Side-chain substitutions in a minibinder against a Bdellovibrio pyruvate formate-lyase activating enzyme

The target was a pyruvate formate-lyase activating enzyme from Bdellovibrio, or possibly one domain of it. Its binding site consisted mostly of loops, and the binder was a helical miniprotein of 87 residues.

Target sequence: MNIYKHDIVFQEVPNHISLAFYVCGCPLKCPGCHSPELWTEKTGTPLTPIMFLELVRRYRQRISCVLFLGGEWRQDELLEFLKLAHQEDLLTALYTGLDHIPHELQQHLDFLKTGPWITARGGLWSPTTNQIFRDLRSGETLNHLFQHNTKEPSL

Starting binder sequence: QNIKVENIDEDSDSGLSESMRKRIINFGDNAAEIIYEEYKDKLSKDEIIDEMSKKLVKILFYQFGIFNVSKSGVRKFAEKRYKKILQ

Modelled complex:
Amino acid sequence: MNIYKHDIVFQEVPNHISLAFYVCGCPLKCPGCHSPELWTEKTGTPLTPIMFLELVRRYRQRISCVLFLGGEWRQDELLEFLKLAHQEDLLTALYTGLDHIPHELQQHLDFLKTGPWITARGGLWSPTTNQIFRDLRSGETLNHLFQHNTKEPSL
Amino acid sequence: QNIKVENIDEDSDSGLSESMRKRIINFGDNAAEIIYEEYKDKLSKDEIIDEMSKKLVKILFYQFGIFNVSKSGVRKFAEKRYKKILQ
């Protein structure tokens, strides 16, 4: 599994600060994709279990989730990293352009965003989006947490 | 609702519930530490506080749905985190 970069992200998983891995080799190549640099594996660096754990432990006290932006096409390696994140007491999340993923992957995910990028429908902030963000622990759809007009129930 | 981010730390008239106030403080503290560690050898004090302020605006908006905050209030919140990290 080759990654383009890692970063700490503050908005992609509601209520969590996440260590995000930008996975190379996306086969979908959605028209109008915001990250076409992720379509090729040539620009990536191999993510090893040792490197993964070093990064997780570097941020462990400040993060609560590990997010993969892609990587479901490398299912066995992704499963290993999801299990390692859980062993480090971190929640797990995946952003995929697929509408469905294997049940085995879902069993090791706490959060899941599905749906290809479709420019006319927009992302999770859009009321017309085809994308769905779910909490797999409860089965709840959480798209409303990305849509600002409905996101302040406690005010 | 008008949110006074500069008042969050002092449990004063911030316009937030106690639960929400505590969540924002936790996110803010962690974000500030991450940004400080990233830039401490690269940027000046004021530049680091600017980066913290930019990130905090996004956190307030995307995590908490808070969008009517003053930039000076967010900067004061960031400055308090900077001082706390250096103590």

Initially, the binder's first two helices lay against the target's Ile8 to Ile17 segment, its Arg62 and, in its C-terminal tail, His148. All structures and binding outcomes described here were computed, and none was measured. Each round modified the best design so far, termed the incumbent.

1. The substitution K80N replaced a lysine in binder helix 3 that had no steady contact with the target. Where it was made, predicted affinity climbed, and the variant became the incumbent. Asn80 also stayed clear of the target, so the contacts did not explain the gain.

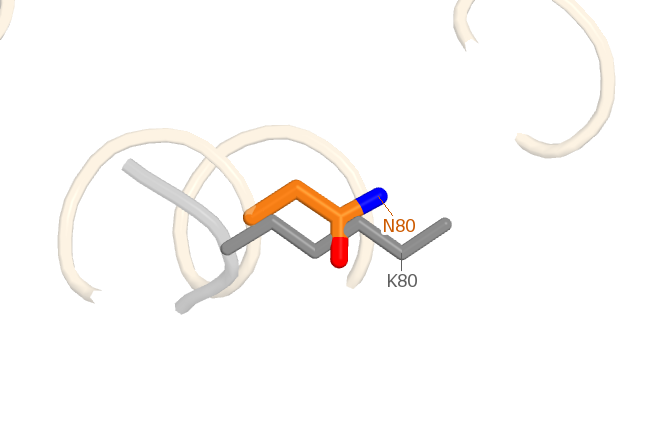
K80N, with the old side chain in gray and the new in orange; target residues, blue in close-ups, are too distant to be drawn here. Dashes in these pictures mark polar contacts in a single prediction; some don't hold up in repeat predictions, and the text doesn't count them.

2. I59L altered a helix 2 isoleucine that rested against target Phe10. Following this substitution, the binder was predicted to bind far less tightly, and Ile59 was retained. The variant could not be placed on the target with confidence. Since the two residues are isomers, the fit beside Phe10 probably depended on where the side chain branched.

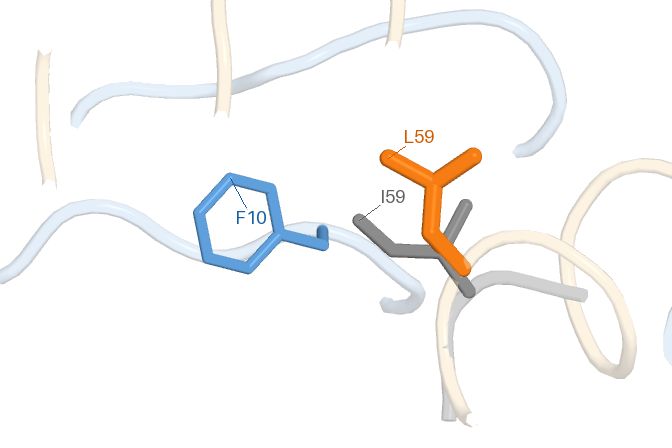
I59L, shown with target Phe10.

3. I24V and F67S were made together. Binder Ile24, in helix 1, had no persistent target contact, while the loop residue Phe67 lay against target Pro153. The pair yielded a tighter predicted binder and was carried forward. Val24 remained off the interface, and Ser67 only grazed target Lys151. A small polar residue may have suited this loop better, but neither substitution was tested alone.

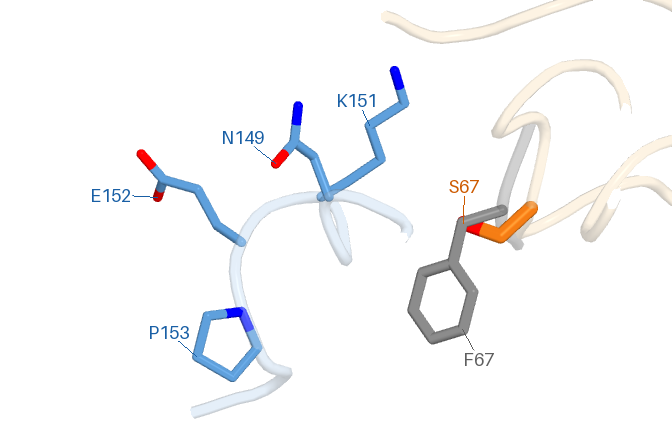
F67S, shown with target Asn149, Lys151, Glu152 and Pro153.

4. K55M replaced a helix 2 lysine that leaned on target Phe10. Were it adopted, the target was expected to be held more weakly, so Lys55 stayed. Met55 still met Phe10, but binder Gln63 no longer packed against that ring. Lysine combines a hydrocarbon stem with a polar tip, and the tip may have mattered here.

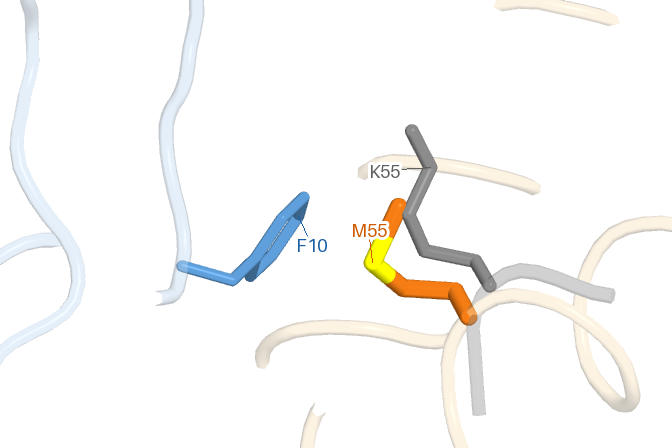
K55M, shown with target Phe10.

5. F61S changed a helix 2 phenylalanine that packed against target His148 and formed a backbone hydrogen bond with it. The predicted change in binding was a decrease, and the incumbent stood. Ser61 merely brushed target His148 and Thr150, presumably being too short to support the tail as the ring had.

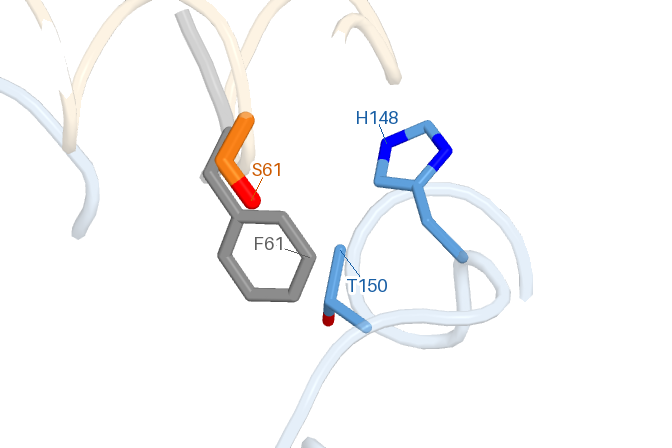
F61S, shown with target His148 and Thr150.

6. S67N exchanged the binder loop serine that lightly touched target Lys151. Carrying it, the modelled complex appeared about as stable as the incumbent, and Ser67 was kept. Asn67 had no lasting target contact, suggesting that the touch on Lys151 contributed little.

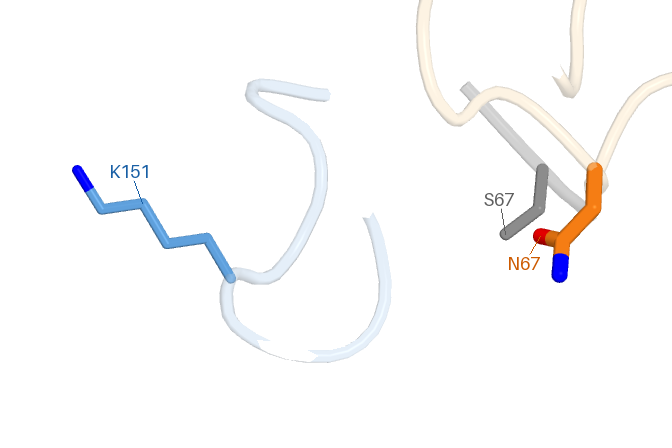
S67N, shown with target Lys151.

7. F27L replaced a helix 1 ring that sat against target Phe10, Asn15, His16 and Ile17. With this substitution, predicted affinity fell steeply, and Phe27 remained. Leu27 kept the other partners but lost Phe10. Binder Gln63 also lost its packing there, although it gained a hydrogen bond to the backbone of target His16. Leucine probably lacked the reach and flat face needed to span the patch.

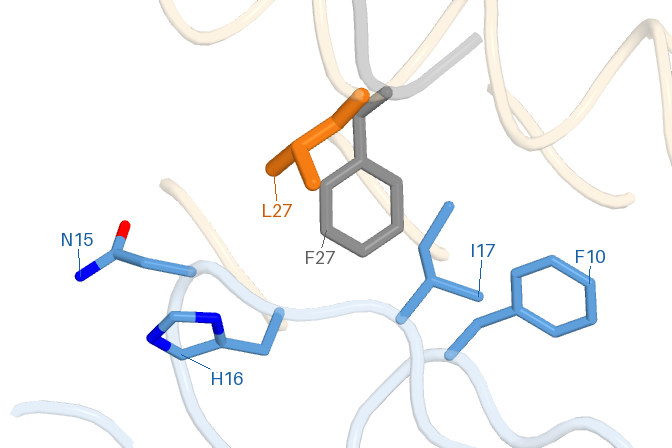
F27L, shown with target Phe10, Asn15, His16 and Ile17.

8. I34M and K55L changed two binder residues bordering target Phe10; Ile34, in helix 1, also contacted target Ile8 and Arg62. Following both, the binder was expected to bind much less tightly, and neither was kept. No reliable bound arrangement emerged. The packing around Phe10 may have been disrupted, but the loss could not be assigned to either substitution.

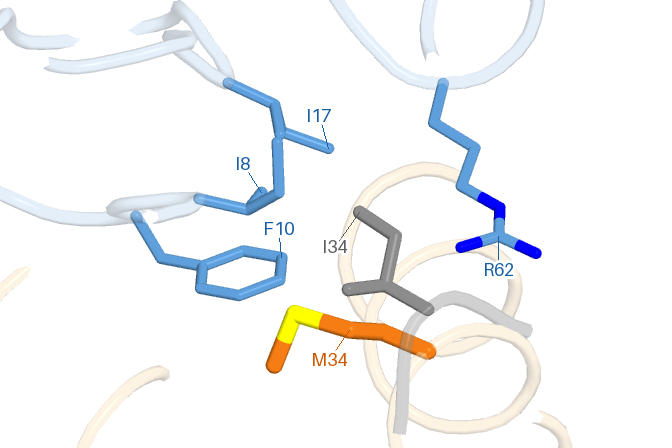
I34M, shown with target Ile8, Phe10, Ile17 and Arg62.

9. E37D, F61Y and L86M were combined. Binder Glu37 (helix 1) and Leu86 (helix 3) had no steady target contacts, whereas Phe61 engaged target His148. The set yielded a tighter predicted binder, which became the incumbent. Tyr61 preserved the His148 interactions, lay along target Thr150, Lys151, Glu152 and Pro153, and hydrogen-bonded to the Thr150 backbone. Asp37 and Met86 showed no stable contacts in this round. A ring bearing a hydroxyl plausibly suited the polar tail, although its contribution was not isolated.

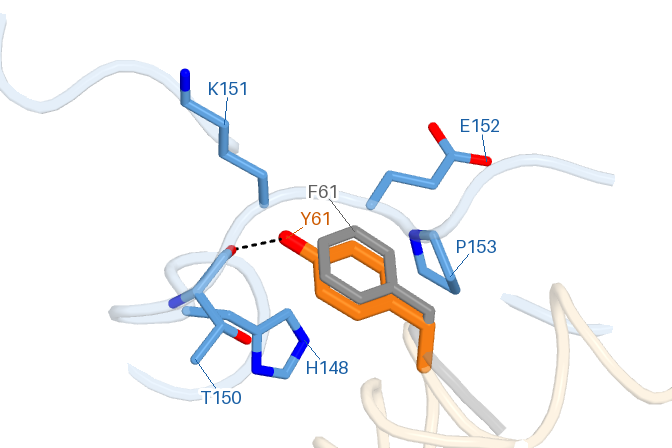
F61Y, shown with target His148 and Thr150 to Pro153.

10. S70T added a methyl group to a binder loop residue with no regular target contact. With it adopted, the target was predicted to be held more tightly, and it was carried forward. Thr70 only skimmed target Leu155, but binder Val69 now packed against target Pro153. The branched threonine may have acted indirectly by steadying the loop.

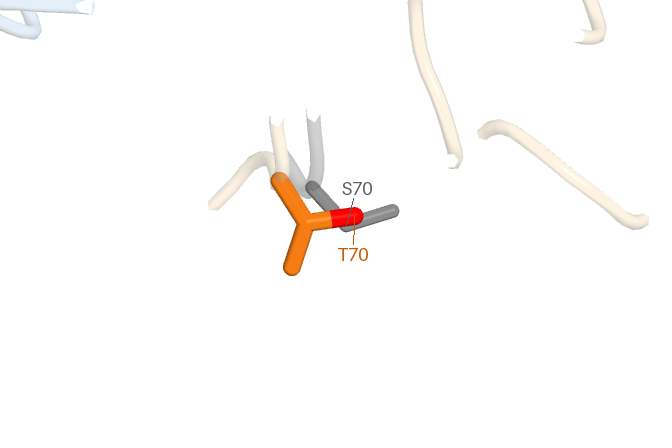
S70T, with no target residue near enough to be drawn.

11. Y61Q replaced the binder tyrosine that ran along the target tail from His148 to Pro153. The computed change in binding was a large decrease, so Tyr61 stayed. Gln61 scarcely reached His148. Binder Val57 also lost target Pro153 and Leu155, and the salt bridge from binder Lys58 to target Glu152 broke. Hydrogen-bonding capacity without a ring was apparently insufficient to keep the tail in place.

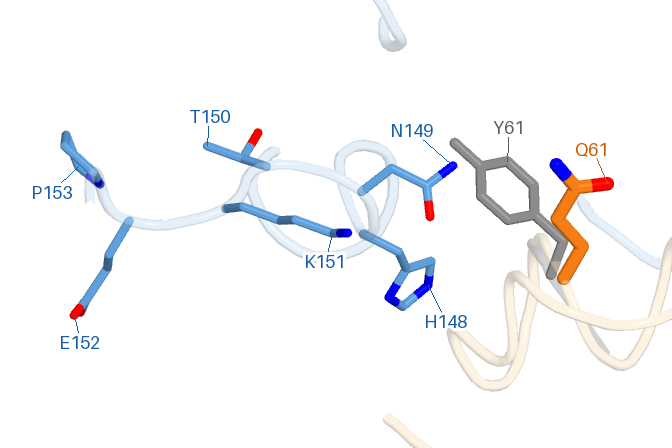
Y61Q, shown with target His148 to Pro153.

12. F27M, K55G and Y61L altered two binder residues that contacted target Phe10, together with the tyrosine beside the tail. Carrying them, the modelled complex appeared far less stable than the incumbent, and all were discarded. Met27 retained only target His16 and Ile17, Gly55 hardly met Phe10, and Leu61 grazed target His148 and Asn149. Binder Lys58 and Tyr62 lost target Glu152, though binder Gln63 gained contacts with target Asn15 and His16. Both patches probably suffered, in proportions that could not be separated.

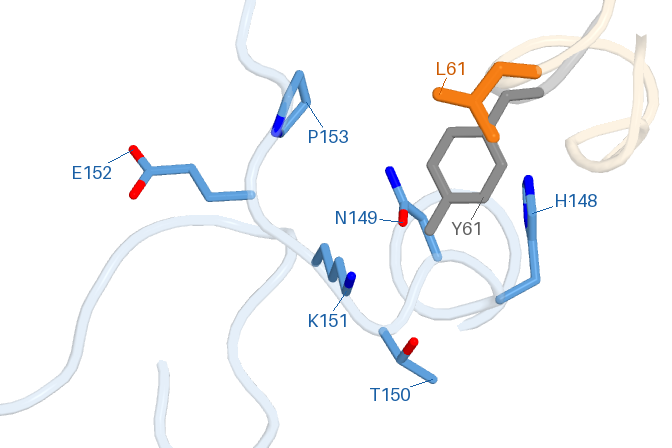
Y61L, shown with target His148 to Pro153.

13. E33K, S67K and K71E each altered a charge. In the incumbent, Glu33 formed a salt bridge with target Arg62, Ser67 now hydrogen-bonded to target Thr150 and touched Pro153, and Lys71 lay against target Leu155. Where all three were made, predicted affinity dropped, and the incumbent stood. Lys33 met Arg62 without a salt bridge, Lys67 hydrogen-bonded to target Asn149, and Glu71 left the interface. Binder Val57, Lys58 and Tyr61 also lost some tail contacts. Repulsion from Arg62 and a disturbed tail were both plausible causes.

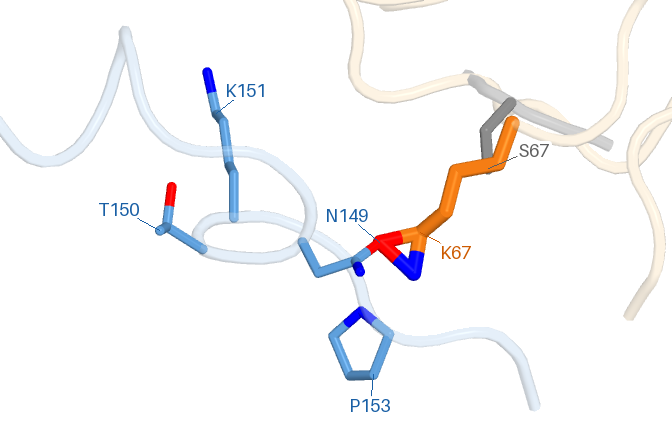
S67K, shown with target Asn149, Thr150, Lys151 and Pro153.

14. E33I and Y61Q replaced the binder glutamate paired with target Arg62 and the tyrosine lying along the tail. Following these substitutions, the binder was predicted to bind far less tightly, and neither was retained. Ile33 touched Arg62 but could not pair with its charge, and Gln61 made no steady contact. Binder Phe27 lost target Asn15, while binder Val57 lost target Pro153 and Leu155. Because Y61Q alone had produced a large decline, the cost of E33I remained unknown.

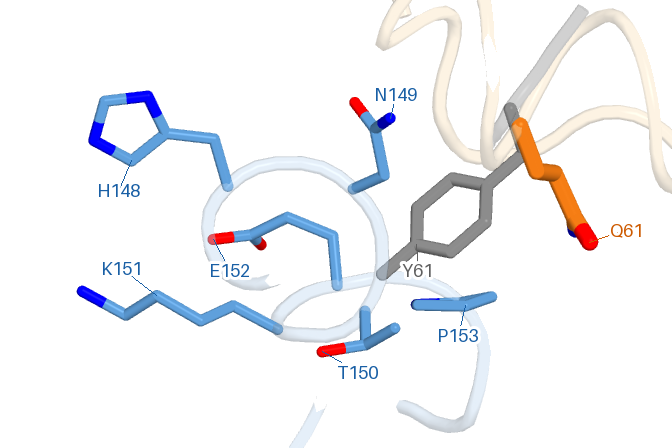
Y61Q, drawn with the target segment from His148 to Pro153.

15. K55Q again changed the binder lysine resting on target Phe10. Were it adopted, the target was expected to be held about equally tightly, and the incumbent was left unchanged. Gln55 still packed against Phe10, although binder Lys58 and Val69 lost target Glu152 and Pro153, respectively. The contrast with methionine suggested that a polar tip mattered more than a positive charge, though the two were tested on different incumbents.

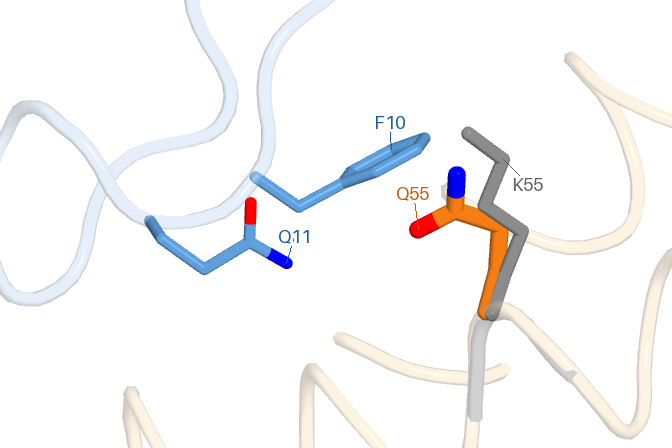
K55Q, shown with target Phe10 and Gln11.

The best design overall was the incumbent from round 10, carrying I24V, E37D, F61Y, F67S, S70T, K80N and L86M. It was predicted to bind far better than the starting design, and its interface was modelled with confidence. In that model, binder Asp37 formed a salt bridge with target Arg62 that had not been evident in round 9.

Final binder sequence: QNIKVENIDEDSDSGLSESMRKRVINFGDNAAEIIYDEYKDKLSKDEIIDEMSKKLVKILYYQFGISNVTKSGVRKFAENRYKKIMQ

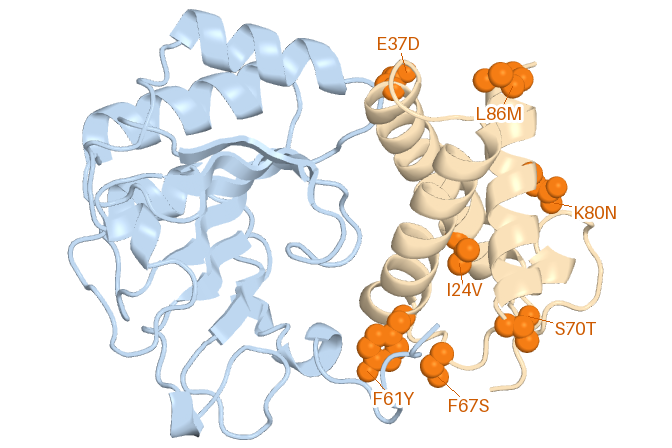
The final complex, with the target in pale blue, the binder in pale orange and side chains differing from the start as orange spheres.

The predictions favored a binder that engaged two patches. Around target Phe10, they favored an aromatic ring at binder position 27, isoleucine at 59 and a long, polar-tipped side chain at 55. Binder Arg23, Ala31 and Gln63 also contacted this patch but were never varied. Nearby, binder Ile34 packed against target Ile8, and acidic residues at 33 and 37 paired with target Arg62, although none of these was tested alone.

Along the target's tail, the predictions favored an aromatic residue at binder position 61, with tyrosine in the best design, supported by contacts from Val57, Lys58 and Tyr62. In the adjoining binder loop, they favored threonine at 70 and accommodated a small polar residue at 67. They disfavored removing the ring at 27 or 61, placing leucine at 59 or methionine at 55, and making the combined charge changes at 33, 67 and 71.